The target was an NHL repeat-containing protein from an unclassified Rotaria, or possibly one domain of it: MFMSTPYFCFILVPLRASTVDIHPNATWSTNSIAVVEGNGQGSGTNQLHYPCGLYVDEDLTIYVADNYNHRIVEWKSGATNGKVVAGGNGDHQLNGPTDVIIDKESDNLIISDYENKRVVRWPRRNGTRGETIIANIACYASGQEQGNNLKQLDHPKGVVVDQLDTVYVTDAGDNRIIRWPKLATQETVIIGGNDEGAQANQIWNPIGLTFDLHGNLYVVEYWNNRVQKFNTS

The starting design was an 80-residue minibinder: GLSPKEIDALTINALRIFAKASFKILNIDDPKAQLEATVKMYSEMRPYIKELAKSDNPDYKELFKAFEKFYKFLKEEAAQ

Structure prediction before any mutation:
């Protein structure tokens, strides 16, 4: 018998630890490569609609939480189209998902199903439904009983922590990616700060971020409906 | 009161703990062990959330109250 465990709303934000060692002085190219092509906002398999979190697999396959399309899309390296691997059938099995990771041991997707206030486990291959593994996540507005009033902590939209305990966060309001080394008293901007836009040196409302095994940085741009890759320098 | 930089640093430290622990917790198959790990994660975050409550912004005091309520609930559930 599994009982739901209450959690803070944090678990619905793209936050994770990375298994990759990032050199403390690492830098990234200011020119990005679009690796999940936004062919305009939409619901086609070559489109995204306000995407949030992402996961990059060892073979560079990308999984994106395609929030407004209520689905997880898989993009193989070099593909011109994605494949819907969870949700997207209009049955609200997923509702506004905000993050996805792969549990390699069980070969399942672990999905932050934000509007349903839960985390689900979904078969990576040929799955038609998810199993709720965390339910009843409390994200109440200010002044509600039992509510998790974390609006002040909502400024970071995505967080990844590397093996040196350095925190990398998206600053969606200022369109930049920030590095916080362990014990640091101030942040460093590593990407962005070049006004919003769609050019290679611009990011707009970044949400999800992660590293691949080579230390390259991937950023989901919510307003640009795309995923950009910044190669390590 | 706390400066904006102090608030940011405290927030980052709490999020660091959460991000590192949350995936490990989700991969624990035994429900009792999962709950105990969740309690541990909350206990490690607590000093930072408590310190944030010294802010002039009363929302951080509300945050600490909500945090303590969840933490107490989790400890009681783990004791079952």

The site was largely hydrophobic. The binder's first helix lay across target strands bearing Leu15, Ile101, Val161, Val167 and Trp180, with a salt bridge from binder Lys20 to target Asp165. Its second and third helices mainly met the target's N-terminal stretch, from Pro6 to Phe10. All structures and changes in binding described here were computed, and none was measured.

Round 1 changed Phe18 to Met in the binder's first helix, where the ring had rested on target Phe10, Ile11 and Leu15. Predicted affinity increased, and the variant became the incumbent, the best design so far and the base for further mutation. Met18 kept Phe10 and Leu15, while the binder shifted and brought its Leu26 onto target Ile11. A slimmer, flexible side chain probably let the helix settle differently.

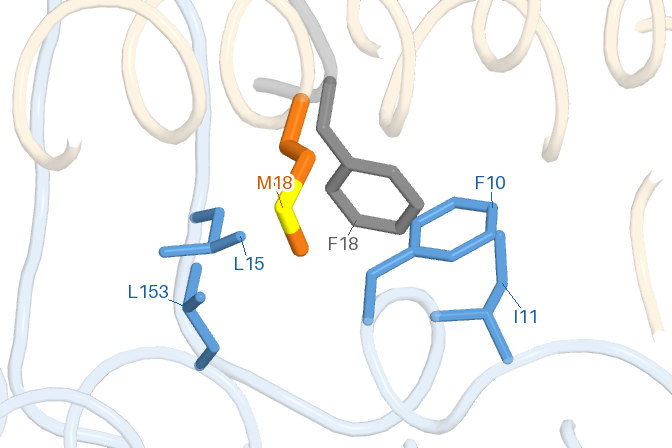
Phe18 (gray) to Met (orange), with target Phe10, Ile11, Leu15 and Leu153 in blue. In every panel, a dashed line is a polar contact in that particular model; only those that persist from model to model count as bonds in the text.

Round 2 changed Asn27 to Val at the end of the first helix, where Asn had grazed target Asp103. The mutation was computed to be favorable and was kept. Valine also only grazed Asp103, so its own contacts did not explain the result, though binder Phe23 now reached Asp103 and binder Leu35 reached target Met3.

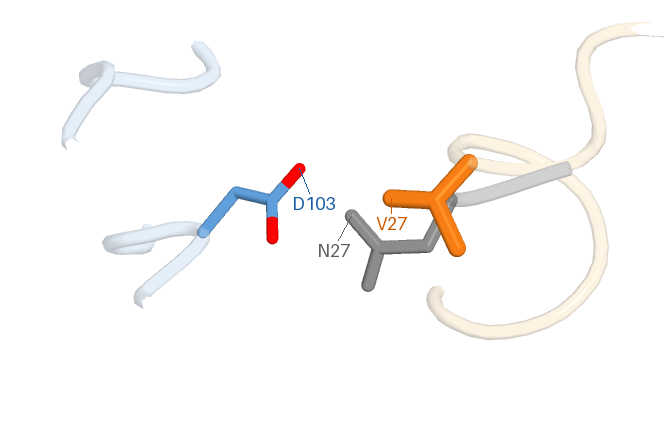
Asn27 to Val, beside target Asp103.

Round 3 paired Ile12 to Leu with Phe67 to Leu. Ile12 had sat against target Val167 and Trp180, and Phe67, in the third helix, had brushed target Tyr140. Predicted affinity was about the same, and the incumbent stood. The binder shifted, but Leu12 held the same partners and Leu67 lightly met target Phe8, suggesting that either aliphatic isomer suited position 12.

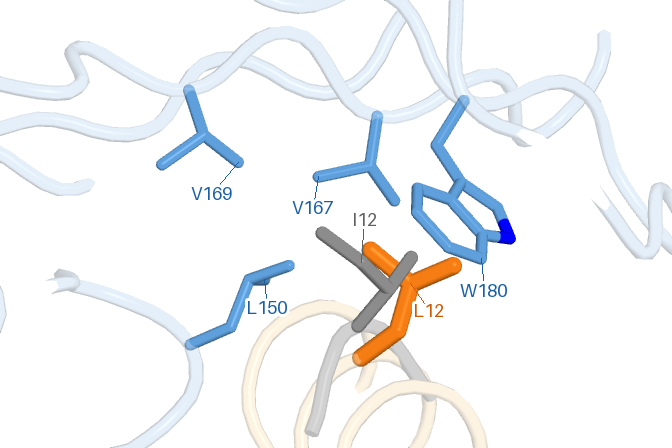
Ile12 to Leu, with target Leu150, Val167, Val169 and Trp180.

In round 4, Met18, then lying against target Leu15, was mutated to Leu. No real change in binding was predicted, so Met stayed. Leucine contacted target Phe10 and Leu15, consistent with a position that preferred a nonaromatic hydrophobic residue without needing methionine in particular.

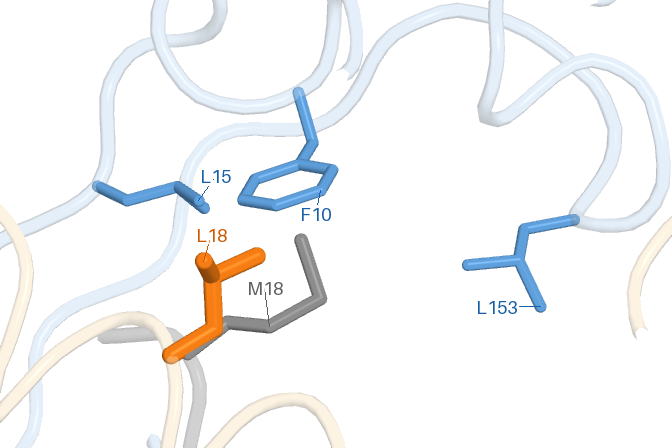
Met18 to Leu, with target Phe10, Leu15 and Leu153.

Round 5 combined Leu15 to Asn and Leu26 to Tyr in the first helix. Binder Leu15 had touched target Leu153, Pro156 and Val159, and Leu26 had touched target Ile11 and Val119. The predicted loss was large, and both were discarded. In a shifted pose, Asn15 barely reached Val159, whereas Tyr26 spread over more of the target and hydrogen-bonded to the backbone of its Leu12 and Val13. Either an amide on a greasy patch or a bulky ring displacing the helix could have been responsible.

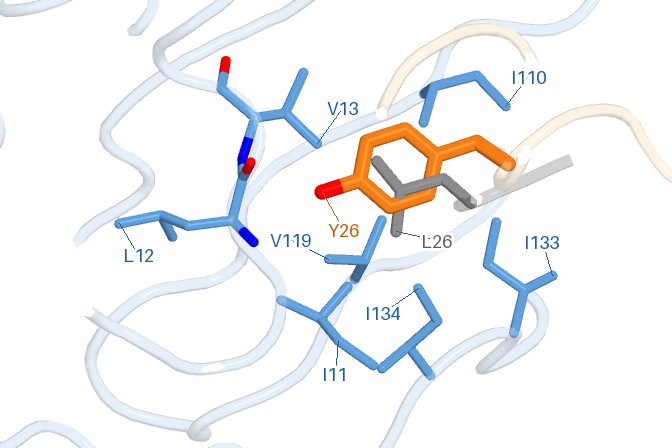
Leu26 to Tyr, with target Ile11, Leu12, Val13, Ile110, Val119 and Ile134.

Round 6 changed Ala9 to Tyr, at a first-helix position resting on target Trp180. The mutation was computed to be neutral and was not kept. Tyrosine only skimmed target Trp180 and Ala184, so its extra bulk apparently found little to fill.

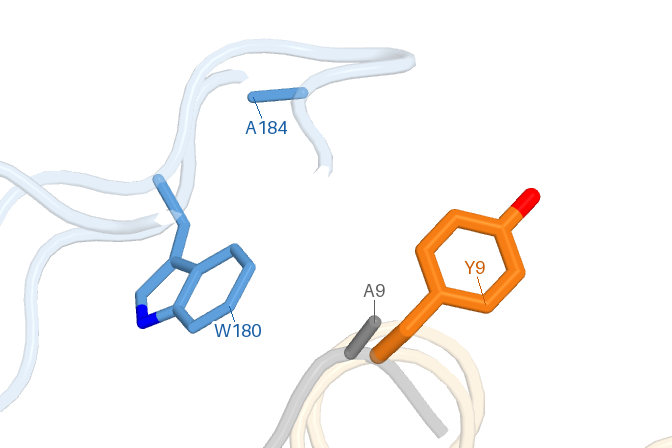
Ala9 to Tyr, near target Trp180 and Ala184.

Round 7 changed nearby Thr11, which touched target Leu153, to Tyr. Predicted affinity held level, leaving the incumbent in place. The ring reached target Pro156 as well as Leu153, but binder Leu15 lost its contact with Leu153, perhaps an even trade.

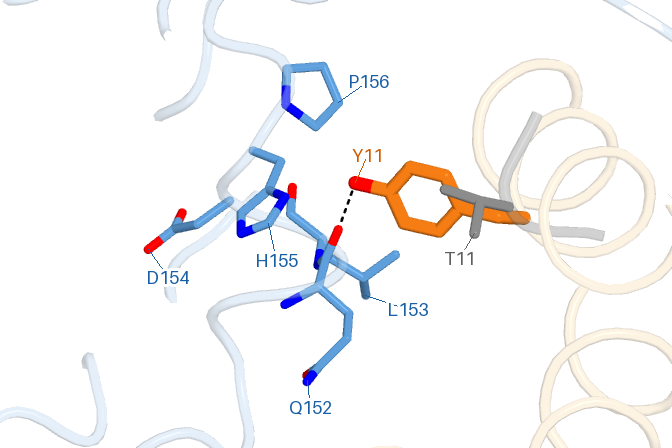
Thr11 to Tyr, along target Gln152 through Pro156.

Round 8 changed Lys5 to His near the start of the first helix, where Lys had hydrogen-bonded to target Gln186. This was expected to leave affinity much as it was, and Lys stayed. Histidine made only glancing contacts with target Trp180 and Thr185 through Glu187, suggesting that the hydrogen bond had been worth little.

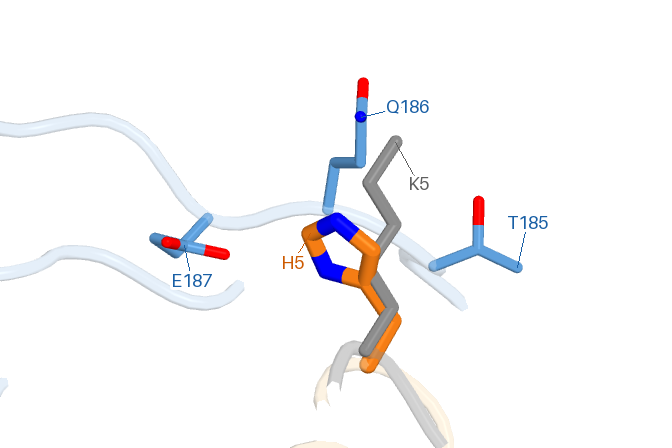
Lys5 to His, with target Thr185, Gln186 and Glu187.

Round 9 changed Ala19 to Gln in the first helix, where Ala had nestled against target Leu15 and Arg16. The mutation was predicted to weaken binding and was dropped. Glutamine contacted target Arg16, Val159 and Val161, but the binder moved and its Met18 came off target Leu15. There was probably too little room for a longer, polar side chain.

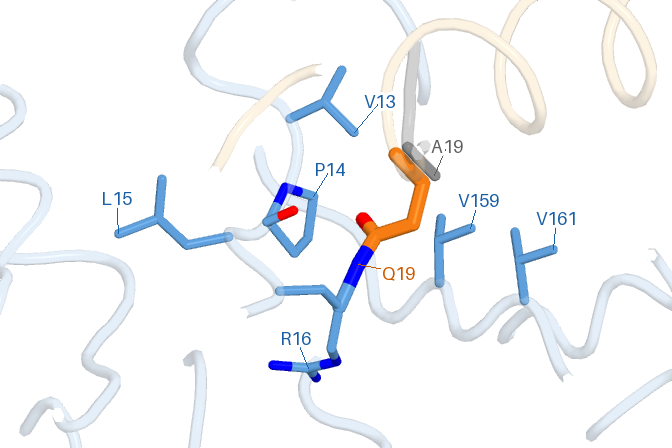
Ala19 to Gln, with target Leu15, Arg16, Val159 and Val161.

Round 10 changed Glu62 to Leu in the third helix, just within reach of target Asn149. Neither gain nor loss was predicted, and the incumbent remained. Leucine merely brushed target Tyr140 and Ser142, as might be expected at the rim of an interface.

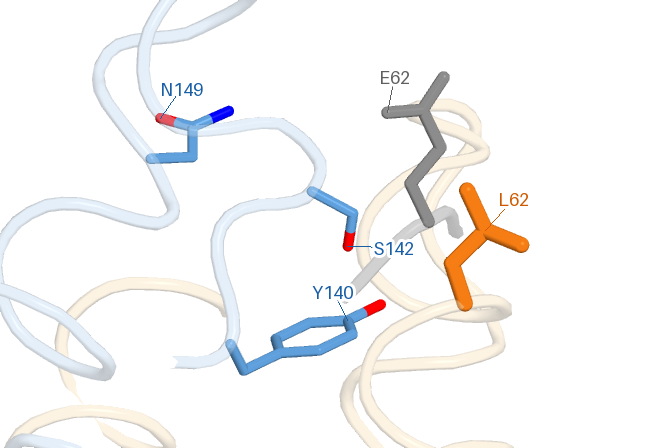
Glu62 to Leu, with target Tyr140, Ser142 and Asn149.

In round 11, Pro31 of the second helix, in faint contact with target Met1 and Met3, was mutated to Met. Predicted affinity hardly moved, so Pro was retained. The new side chain leaned on Met3, but packing against a probably mobile chain end may have offered little.

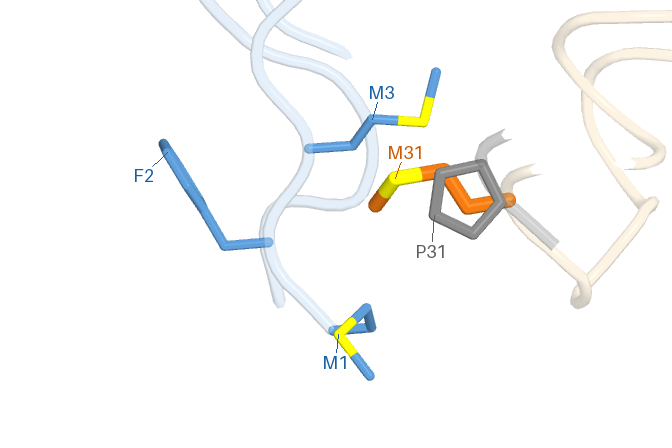
Pro31 to Met, with target Met1, Phe2 and Met3.

Round 12 joined Asp29 to Thr, in the loop after the first helix, with Phe73 to Lys in the third. Asp29 had grazed target Arg121, and Phe73 had lain on target Pro6. The pair was predicted to strengthen binding, and both entered the incumbent. Thr29 still only grazed Arg121 and Lys73 scarcely met target Thr5, but binder Leu15, Ala19 and Leu26 picked up target Gln152, Val159 and Ile110, respectively. The effect may have been indirect and could not be assigned to either mutation.

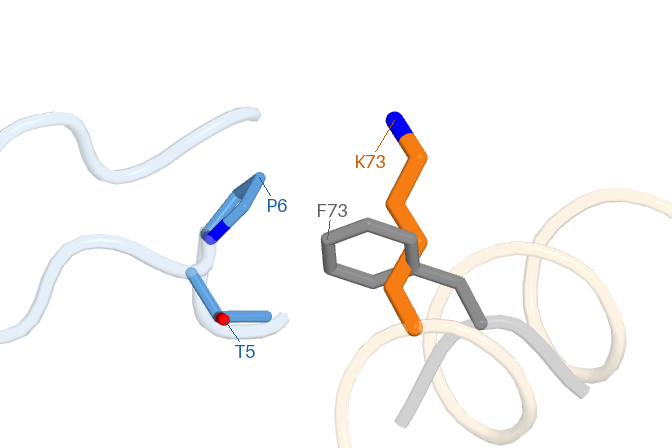
Phe73 to Lys, beside target Thr5 and Pro6.

Round 13 combined Ala19 to Asp with Lys73 to Asn. Ala19 had touched target Leu15, Arg16 and Val159 and shared a backbone hydrogen bond with target Ala17, while Lys73 had skimmed target Thr5. Predicted affinity decreased sharply, and neither was kept. The pose changed, Asp19 met target Val159 and Val161 and hydrogen-bonded to the latter's backbone, and Asn73 had no stable partner. Burying a charge at position 19 was a plausible cause, in line with round 9, though it was not tested alone.

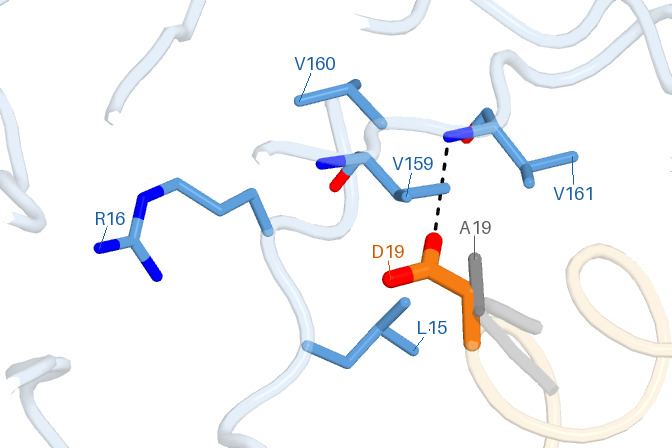
Ala19 to Asp, with target Leu15, Arg16 and Val159 through Val161.

Round 14 changed Phe23 to Ile, at a first-helix position facing target Ile101. The computed effect was negligible, and the incumbent stood. Isoleucine kept the Ile101 contact, although binder Ala19 lost its contacts with target Leu15, Arg16 and Ala17. The aromatic ring appeared dispensable.

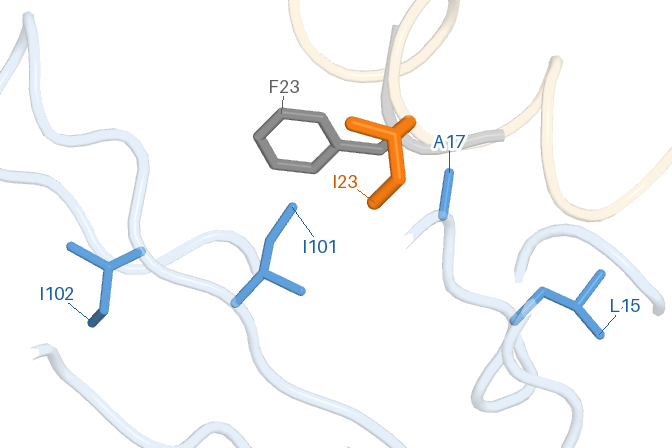
Phe23 to Ile, with target Leu15, Ala17, Ile101 and Ile102.

Round 15 paired Ala9 to Val with Phe23 to Thr. Ala9 by then only brushed target Trp180, and Phe23 still lay on target Ile101. Together they were expected to enhance affinity, and both were carried forward. Val9 packed against target Trp180 and Thr185, while Thr23 sat against target Ala17 and hydrogen-bonded to its backbone, which lost its bond to binder Ala19. A snugger fit at position 9, the new polar contact, or both may have helped.

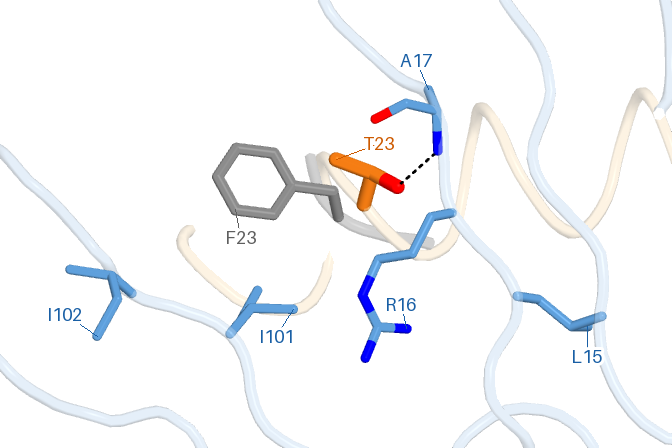
Phe23 to Thr, with target Leu15, Arg16, Ala17 and Ile101.

Round 16 changed Phe70 to Glu in the third helix, where the ring had covered target Pro6 and Phe8. Predicted binding was essentially unchanged, and Phe stayed. Glutamate kept only Pro6, and neighboring binder residues may have covered Phe8 well enough.

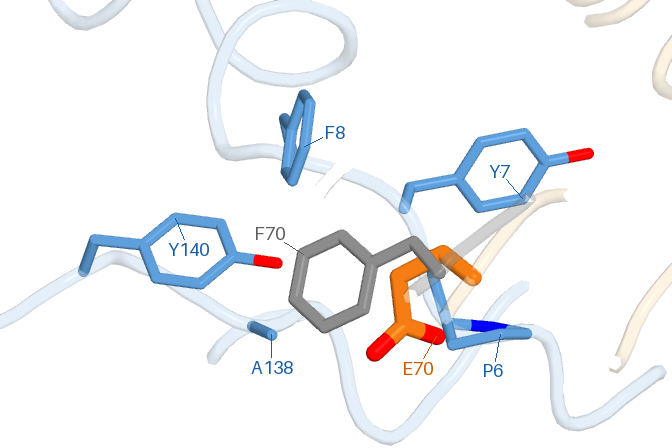
Phe70 to Glu, with target Pro6, Tyr7, Phe8, Ala138 and Tyr140.

The best design was the incumbent from round 15, with a large predicted gain over the start. It carried Ala9 to Val, Phe18 to Met, Phe23 to Thr, Asn27 to Val, Asp29 to Thr and Phe73 to Lys: GLSPKEIDVLTINALRIMAKASTKILVITDPKAQLEATVKMYSEMRPYIKELAKSDNPDYKELFKAFEKFYKKLKEEAAQ

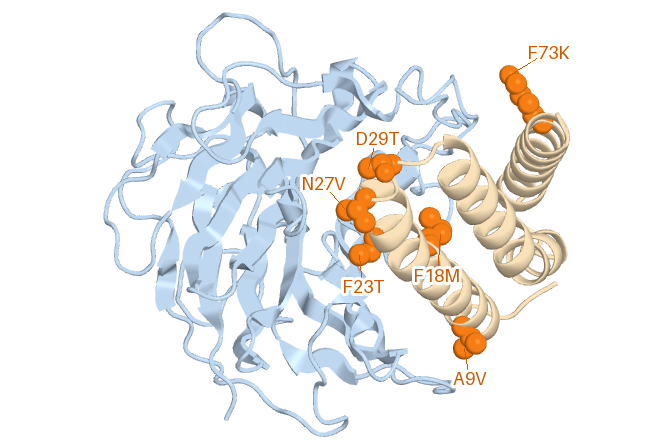
The final complex, with the target pale blue, the binder pale orange and side chains that differ from the start as orange spheres.

Overall, the predictions favored a first helix with a mostly aliphatic face. That meant Ile or Leu at binder position 12 against target Val167 and Trp180, Met or Leu rather than Phe at 18 against target Phe10 and Leu15, and a small Ala at 19. Val was preferred to Asn at 27. Val9 with the hydrogen-bonding Thr23, and Thr29 with Lys73, were favored as pairs. Binder Arg16 and Lys20 supplied polar contacts with target Asp165 in the model, but were never varied.

The predictions argued against longer polar or charged residues at 19, and against replacing binder Leu15 and Leu26 together with Asn and Tyr. Tyrosine at 9 or 11 and new hydrophobic side chains at 31 or 62 brought no predicted gain, so a close fit along the first helix appeared to matter more than added bulk.